A greasy patch on a protein's surface poses an awkward problem for a binder. The site considered here displays leucine, isoleucine, proline, phenylalanine and tryptophan side chains, which favor contact with other nonpolar groups, yet arginines and lysine sit around them and call for polar or acidic partners. A binder has to satisfy both demands, and each side chain has to fit the space available.

The target is the Coenzyme Q-binding protein COQ10 START domain-containing protein from Caldivirga; the sequence shown may be one domain of it. The binder is a minibinder, a small helical protein of 83 residues. No binding has been measured here: the structures and the verdicts on each edit are all computed predictions.

Target sequence: MIRLTIEMNANAPPEAIWRIISNVQNMPRYWYLHRDVKVLEKAGSYLRVLINLALPRPFSKEEALVRVSGQELMVMFNFIKGPLKGKHIIKVNNGNVVSTWSVNASLPLLIFKPWIIQRLRDATVNALARLINDAVNLSYLEYQP

Starting binder: DDDDDDDDEQIEKLKADREKLVRVIKKLLKAIKNSDDPKLKLELLETLLKFLKEHRDKFPDVLDDMMDSVKKELKKVKKKLKK

The two are predicted to dock like this:
């Protein structure tokens, strides 16, 4: 199993960060690993999404159930069909943004485990930086005298 | 814990089965060759070559042939990225 947690201080209001991460279809703006995210259906607090991963075919299609919880300030992708199985959790925690990956790669792709770990790390560091920058900009707009 | 499959255990089981290893590597190489993204192809081919070098001791005749195929594709991709 690949386990990866990255935490960054956001220096922005939790509500600004939450507005950004709760917009699940816009995740490709932050995680370039996700070339595209399409919402296929909504069922209560869950979204069923189809993700086009930045991987070669046939390893590029991933289906996930995404739980969006405003009470926890948390978005959880459960990868259920595709090259990855497991979870990606993005959470606001006391002015920090925390991203946690807990995933297994399918056997063909498992050969690339060191590359996958580094790709997820780089993608996550860059994604957190991008979303924090957007959250800071949103807070300045709200704070205009 | 007996219920958890470790990634390392899956790789060791794969390395113990010559025919399955060959099939898996061929499937990966086919996927990489069909990609239209030369930077992605480069990264995946380099990773695949490193894997083959690290694990060739079990089946050197077959894995050496596969390494040659990977090196040939790497050369094509590097040429394309040069311009």
């Amino acid at each position: 199993m690949i386990r990866l947690t990255i935490e960054m201080n956001a220096n922005a209001p939790p509500e600004a960060i939450w507005r950004i991460i709760s917009n699940v279809q816009n995740m490709p703006r932050y995680w370039y690993l996700h070339r595209d995210v399409k919402v296929l259906e909504k069922a209560g607090s869950y979204l069923r999404v189809l993700i086009n991963l930045a991987l070669p075919r046939p390893f590029s299609k991933e289906e996930a159930l995404v739980r969006v919880s405003g009470q926890e300030l948390m978005v959880m992708f459960n990868f259920i069909k595709g090259p990855l199985k497991g979870k990606h959790i993005i959470k606001v925690n006391n002015g920090n943004v925390v991203s946690t990956w807990s995933v297994n790669a399918s056997l063909p792709l498992l050969i690339f485990k060191p590359w996958i770990i580094q790709r997820l790390r780089d993608a996550t560091v860059n994604a957190l930086a991008r979303l924090i920058n957007d959250a800071v900009n949103l807070s300045y707009l709200e704070y205009q005298p | 814990d007996d219920d958890d499959d470790d990634d390392d255990e899956q790789i060791e089981k794969l390395k113990a089965d010559r025919e399955k290893l060959v099939r898996v590597i061929k499937k990966l190489l086919k996927a990489i060759k069909n990609s239209d993204d030369p930077k992605l192809k480069l990264e995946l081919l380099e990773t695949l070559l490193k894997f083959l070098k690290e694990h060739r001791d079990k089946f050197p005749d077959v894995l050496d042939d596969m390494m040659d195929s990977v090196k040939k594709e790497l050369k094509k991709v590097k040429k394309k990225l040069k311009k």

Three binder helices form the modelled interface. On helix 1, Asp7 pairs with the target's Lys113, while Ile11 and Leu14 lie against Ile111. On helix 2, Leu28 sits among Phe59, Pro108, Ile111 and Phe112. On helix 3, Leu40, Glu43 and Leu44 meet Trp115, and Leu48 covers Phe112. In the loop between helices 2 and 3, Asp37 forms a salt bridge with the target's Arg35. Each step below tests one edit on the template, the best design so far.

## Step 1: serine 35 to aspartate

Binder Ser35 lies in the loop between helices 2 and 3, where it rests on the target's Pro56. The edit, serine 35 to aspartate, adds a negative charge.

It is predicted to be harmless, with no real change in binding, and the template stays as it was. Asp35 touches the same proline and gains no charged partner, which may be why the added charge counts for little.

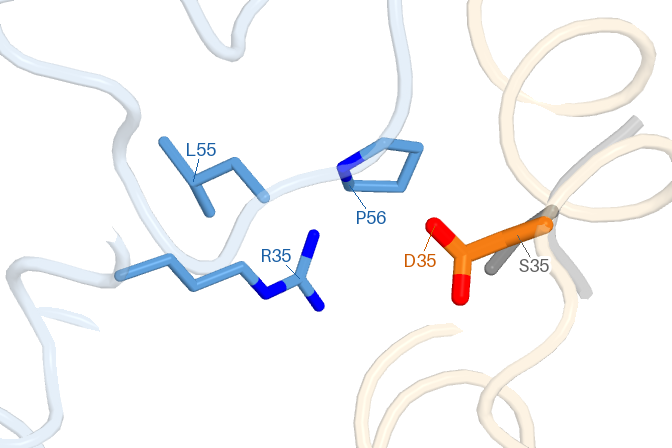
Serine 35 to aspartate, with the old side chain in gray, the new one in orange, and the target's Arg35, Leu55 and Pro56 in blue. Each close-up shows one of several predicted models, with close polar atoms joined by dashes; some don't hold up in repeat predictions, and the text doesn't count them.

## Step 2: threonine 47 to serine

Thr47, on helix 3, sits against the target's Phe112. The edit is threonine 47 to serine, which removes one methyl group and keeps the hydroxyl.

This edit is predicted to boost binding, so Ser47 enters the template. The serine still meets Phe112 and now reaches Trp115 as well. A smaller side chain may let the helix settle better against these two aromatic rings, though the contacts alone do not prove it.

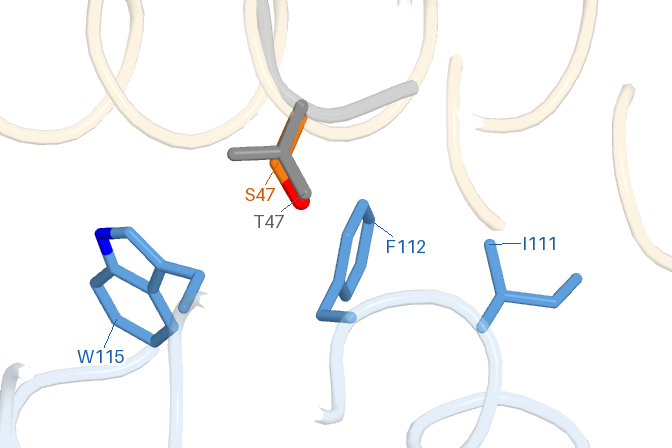
Threonine 47 to serine, beside the target's Ile111, Phe112 and Trp115.

## Step 3: glutamate 43 to arginine

In the current template, Glu43 on helix 3 hydrogen-bonds to the target's Trp115, lies against its ring, and forms a salt bridge with Arg119. The edit, glutamate 43 to arginine, reverses the charge.

The change is predicted to be harmful, and Glu43 is kept. Arg43 still lies against Trp115, but the hydrogen bond and the salt bridge are gone. A likely reason is that a positive side chain is poorly suited to a place beside the target's own arginine.

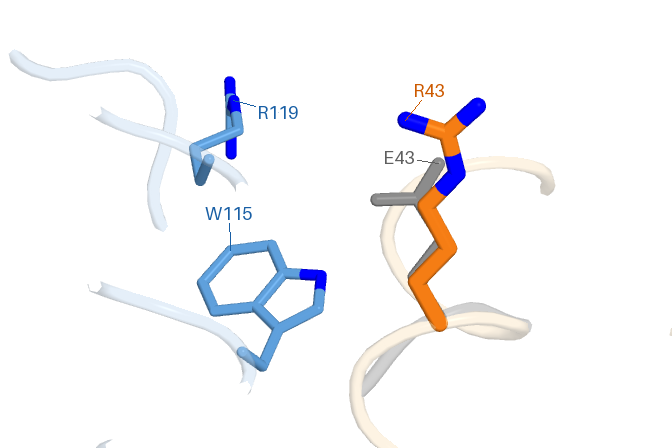
Glutamate 43 to arginine, near the target's Trp115 and Arg119.

## Step 4: leucine 28 to valine

Leu28, on helix 2, is surrounded by the target's Phe59, Pro108, Ile111 and Phe112. The edit is leucine 28 to valine, a shorter nonpolar side chain.

Predicted binding is essentially unchanged, and the template keeps leucine. Val28 gives up Ile111 but holds the other three, while Leu14 on helix 1 picks up Leu107. The small loss of nonpolar contact may be offset by that gain.

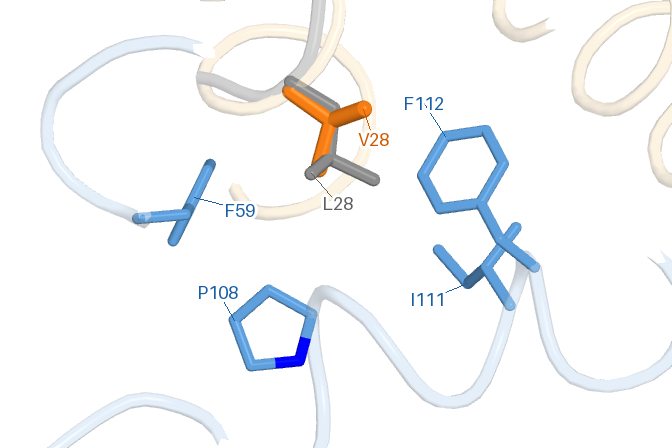
Leucine 28 to valine, among the target's Phe59, Pro108, Ile111 and Phe112.

## Step 5: leucine 48 to phenylalanine

Leu48, on helix 3, covers the target's Phe112. The edit, leucine 48 to phenylalanine, brings in a larger, aromatic side chain.

It is predicted to diminish binding, and the template is not changed. Phe48 does touch more of the target, adding Ile111 to Phe112, but Lys27 on helix 2 loses its contact with Phe59. The ring may be too bulky here, so that accommodating it disturbs the fit elsewhere.

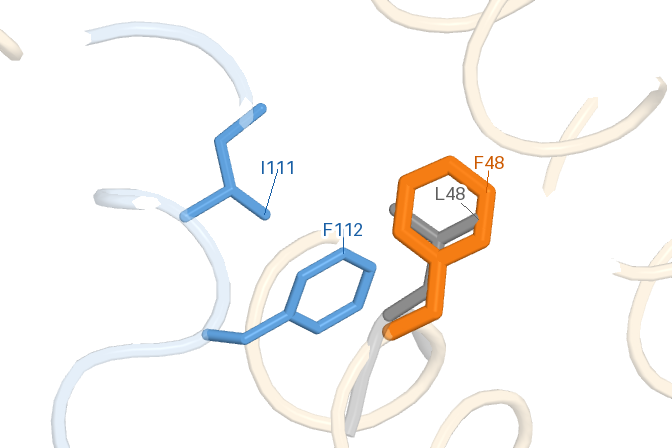
Leucine 48 to phenylalanine, against the target's Ile111 and Phe112.

## Step 6: lysine 27 to phenylalanine

Lys27, on helix 2, lays its side chain along the target's Phe59. The edit is lysine 27 to phenylalanine, which trades a positive charge for an aromatic ring.

Here the edit is predicted to be helpful, and Phe27 joins Ser47 in the template. The new ring contacts both Pro58 and Phe59, while nearby Ala31 lets go of Phe59. An aromatic side chain probably suits this nonpolar pair better than a charged one does.

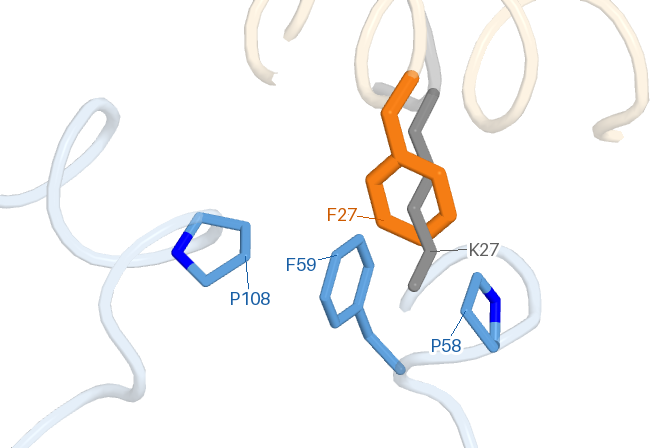
Lysine 27 to phenylalanine, facing the target's Pro58, Phe59 and Pro108.

## Step 7: serine 35 to aspartate, on the new template

The loop edit returns in a changed setting. With Phe27 in place, Ser35 makes only marginal contact with the target's Pro56. The edit is again serine 35 to aspartate.

Once more it is predicted to be harmless, neither gain nor loss, and Ser35 remains. Asp35 rests more firmly on Pro56, and Leu40 on helix 3 now meets that proline too. These extra contacts bring no predicted benefit; a charged group probably gains little from a nonpolar proline.

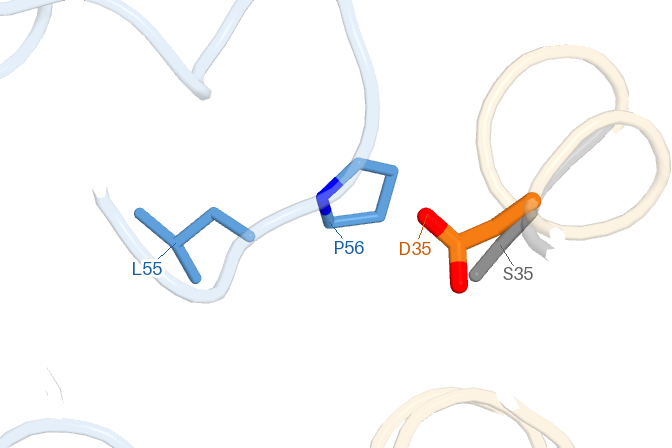
Serine 35 to aspartate on the updated template, near the target's Leu55 and Pro56.

## Step 8: leucine 14 to alanine

Leu14 points from helix 1 to the target's Ile111. The edit, leucine 14 to alanine, cuts the side chain back to a single methyl group.

The shortened side chain is predicted to diminish binding, so leucine is retained. Ala14 loses Ile111 and only grazes Leu107. The simplest inference is that alanine is too small to fill the nonpolar space that leucine occupies.

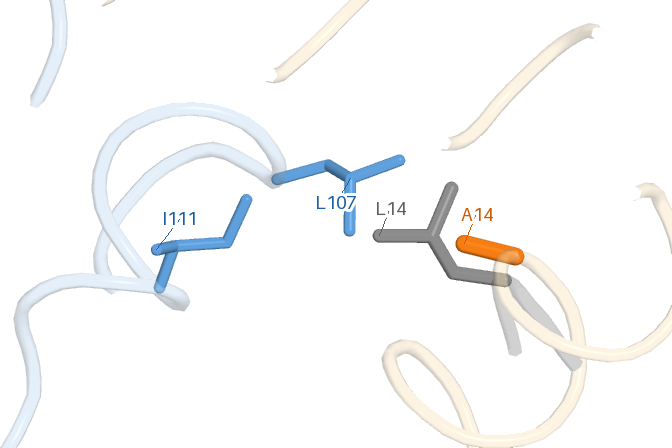
Leucine 14 to alanine, beside the target's Leu107 and Ile111.

## Step 9: leucine 44 to isoleucine

Leu44, on helix 3, touches the target's Pro56, Phe112 and Trp115. The edit is leucine 44 to isoleucine: the same atoms, but branched closer to the backbone.

This is predicted to be severely harmful, and the template keeps Leu44. Yet Ile44 touches the same three residues, and Leu40 even gains Pro56, so the contacts do not explain the large drop. The different shape of the side chain may be at fault.

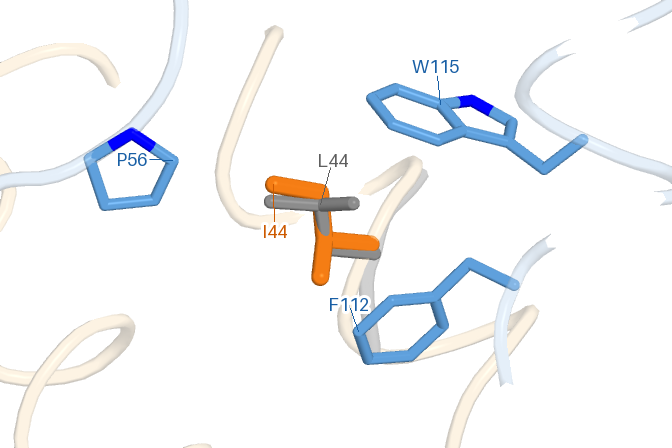
Leucine 44 to isoleucine, against the target's Pro56, Phe112 and Trp115.

## Step 10: glutamate 43 to glutamine

Glu43 still hydrogen-bonds to the target's Trp115, lies against it, and pairs with Arg119. The edit, glutamate 43 to glutamine, removes the negative charge but keeps a polar side chain of similar size.

Predicted binding holds level, and Glu43 stays. Gln43 keeps both interactions with Trp115 and loses the salt bridge with Arg119; elsewhere, Leu40 gains Pro56. Set beside the arginine edit, this suggests that a neutral polar group is acceptable here and a positive one is not.

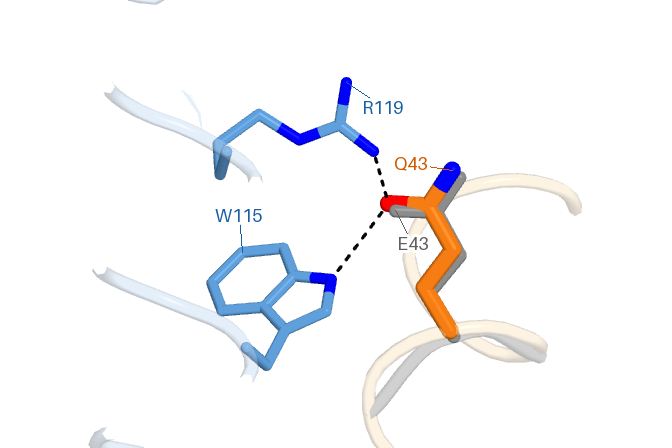
Glutamate 43 to glutamine, near the target's Trp115 and Arg119.

## Step 11: leucine 28 to serine

Leu28 again sits among the target's Phe59, Pro108, Ile111 and Phe112. The edit is leucine 28 to serine, small and polar where leucine is large and nonpolar.

The swap is predicted to be harmless, though the template keeps leucine. Ser28 holds on to Phe112 alone, and Leu14 loses Ile111. Meanwhile Val24 gains Ile111, Ile32 gains Phe112 and Ser35 settles on Pro56. These neighbors may make up for the lost nonpolar contact.

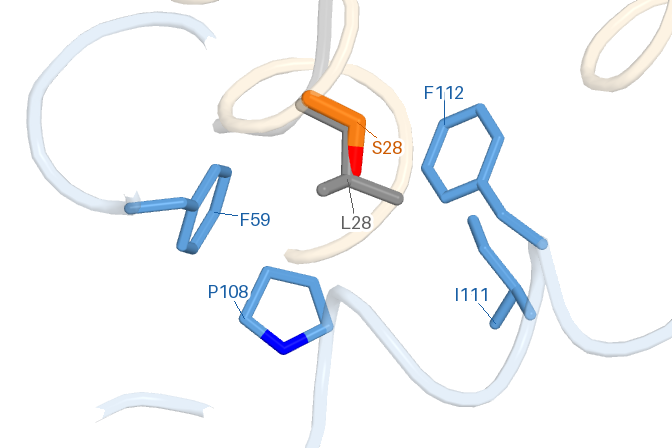
Leucine 28 to serine, among the target's Phe59, Pro108, Ile111 and Phe112.

## Step 12: isoleucine 25 to valine

Ile25, on helix 2, lies at the margin of the interface and only just reaches the target's Ile111. The edit, isoleucine 25 to valine, trims one carbon.

No meaningful change in binding is predicted, and isoleucine remains. Val25 has no lasting contact with the target, which fits a position that contributed little to begin with.

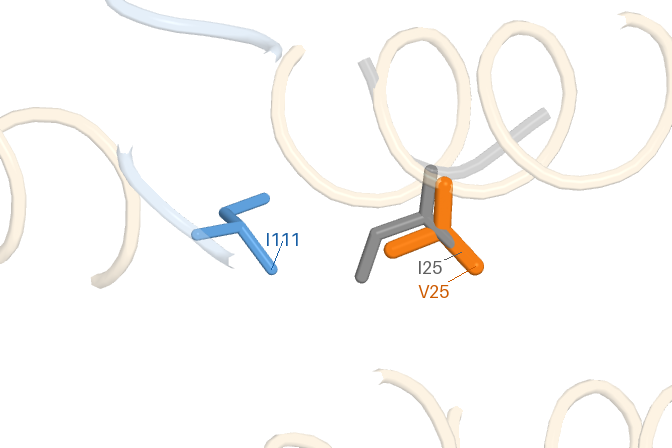
Isoleucine 25 to valine, near the target's Ile111.

## Step 13: aspartate 4 to serine

Asp4, near the start of helix 1, forms a salt bridge with the target's Lys113. The edit is aspartate 4 to serine, which removes the charge and keeps a polar side chain.

The edit is predicted to be neutral, and Asp4 stays in the template. Ser4 gives up Lys113, but its side chain hydrogen-bonds to the backbone of Met1. One polar interaction may simply stand in for the other.

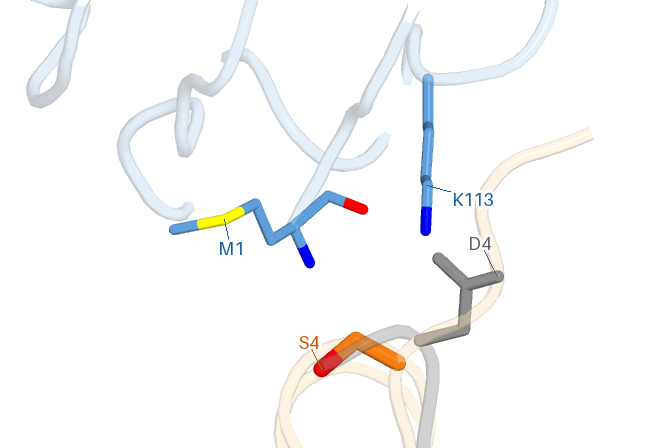
Aspartate 4 to serine, beside the target's Met1 and Lys113.

## Step 14: aspartate 3 to glutamate

Asp3, also on helix 1, touches the target's Met1, joins it through a hydrogen bond between the two backbones, and forms a salt bridge with Arg3. The edit, aspartate 3 to glutamate, lengthens the side chain and keeps its charge.

It is predicted to make no difference, and aspartate is kept. Glu3 preserves every one of these interactions, as its matching charge would suggest.

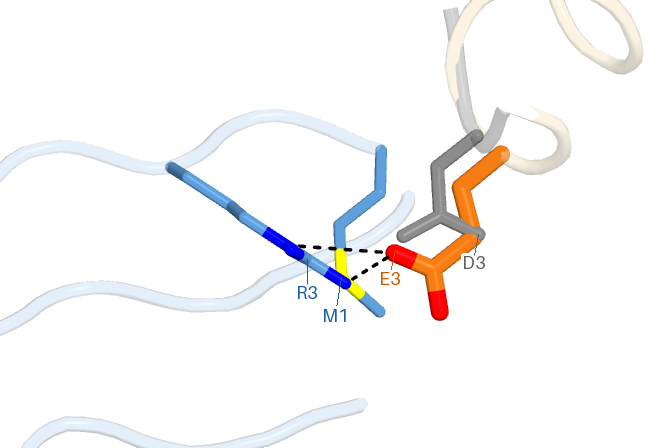
Aspartate 3 to glutamate, near the target's Met1 and Arg3.

## Step 15: aspartate 3 to serine

The same Asp3, with its links to the target's Met1 and Arg3, is edited again: aspartate 3 to serine, which is smaller and uncharged.

This too is predicted to be harmless, and the template does not change. Ser3 loses the salt bridge with Arg3 but keeps the backbone pairing with Met1, and its side chain adds a hydrogen bond to Met1's backbone. The charge at this position therefore seems dispensable.

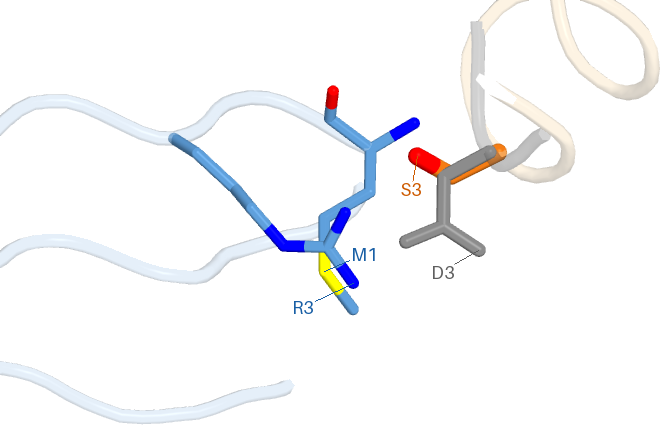
Aspartate 3 to serine, near the target's Met1 and Arg3.

## Step 16: leucine 14 to glutamine

Leu14 on helix 1 meets the target's Ile111. The edit is leucine 14 to glutamine, a side chain of comparable length but polar.

Glutamine is predicted to diminish binding, and leucine holds its place. Gln14 makes no lasting contact with the target, and Asp3 loses its interactions with Met1 and Arg3. Taken with the alanine edit, this suggests that the position needs a side chain both sizeable and nonpolar.

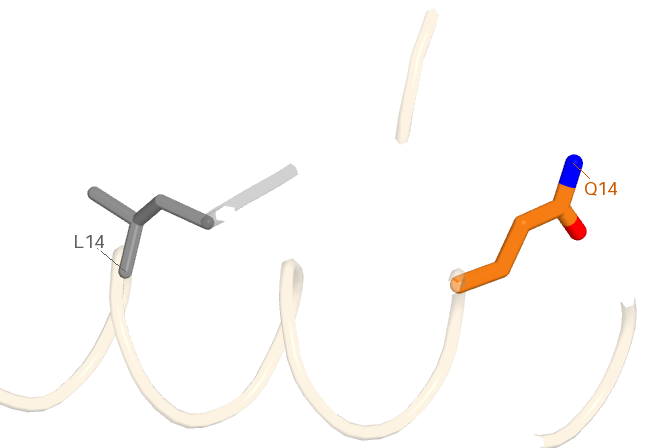
Leucine 14 to glutamine, with the old binder laid onto the new pose and no target residue close enough to be drawn.

## Step 17: leucine 28 to phenylalanine

Leu28 holds its place among the target's Phe59, Pro108, Ile111 and Phe112. The edit, leucine 28 to phenylalanine, enlarges the side chain and makes it aromatic.

It is predicted to diminish binding drastically, and Leu28 is kept. Phe28 trades Ile111 for Leu109 and keeps the rest, but Leu14 loses Ile111. Since smaller valine and serine are both tolerated, excess bulk is the likeliest culprit.

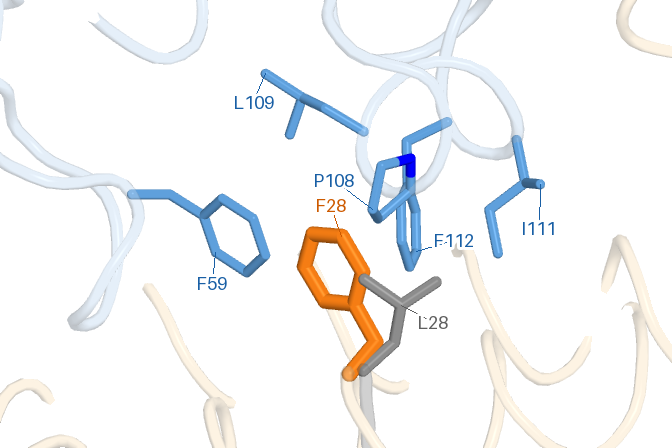
Leucine 28 to phenylalanine, among the target's Phe59, Pro108, Leu109, Ile111 and Phe112.

## The resulting design

The best design carries two edits, threonine 47 to serine and lysine 27 to phenylalanine. It is predicted to bind better than the starting binder, through a confidently modelled interface.

Final binder: DDDDDDDDEQIEKLKADREKLVRVIKFLLKAIKNSDDPKLKLELLESLLKFLKEHRDKFPDVLDDMMDSVKKELKKVKKKLKK

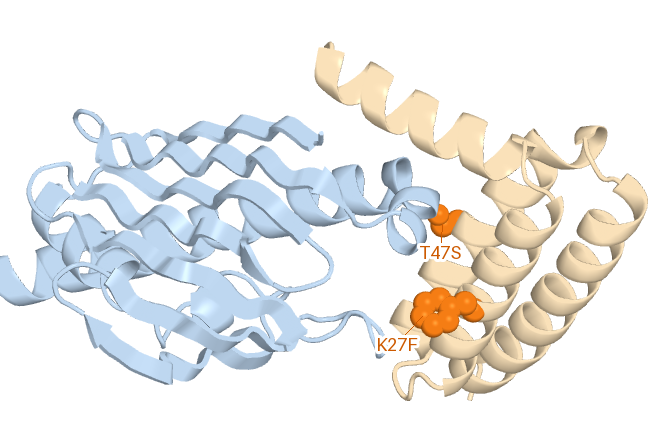
The whole final complex, with the target in pale blue, the binder in pale orange, and the side chains that differ from the start as orange spheres.

## What this target wants from a binder

The predictions favor a nonpolar core with closely matched shapes. Position 14 calls for leucine against Ile111, since both alanine and glutamine fall short. Position 44 calls for leucine near Pro56, Phe112 and Trp115; even isoleucine is costly, for reasons the contacts leave open. Leucine is also preferred to phenylalanine at position 48.

Aromatic bulk helps only in the right place. Phenylalanine is favored over lysine at position 27, beside Pro58 and Phe59, but should be avoided at position 28, which accepts leucine, valine or serine. At position 47, serine is preferred to threonine.

Around this core, position 43 suits glutamate or glutamine next to Trp115, while arginine is best avoided near Arg119. Positions 3 and 4 can lose their negative charge if a small polar residue such as serine takes over, and position 35 accepts serine or aspartate. Asp7, Ile11, Asp37 and Leu40 also make contacts in the model, but no edit tests them, so their importance remains an open question.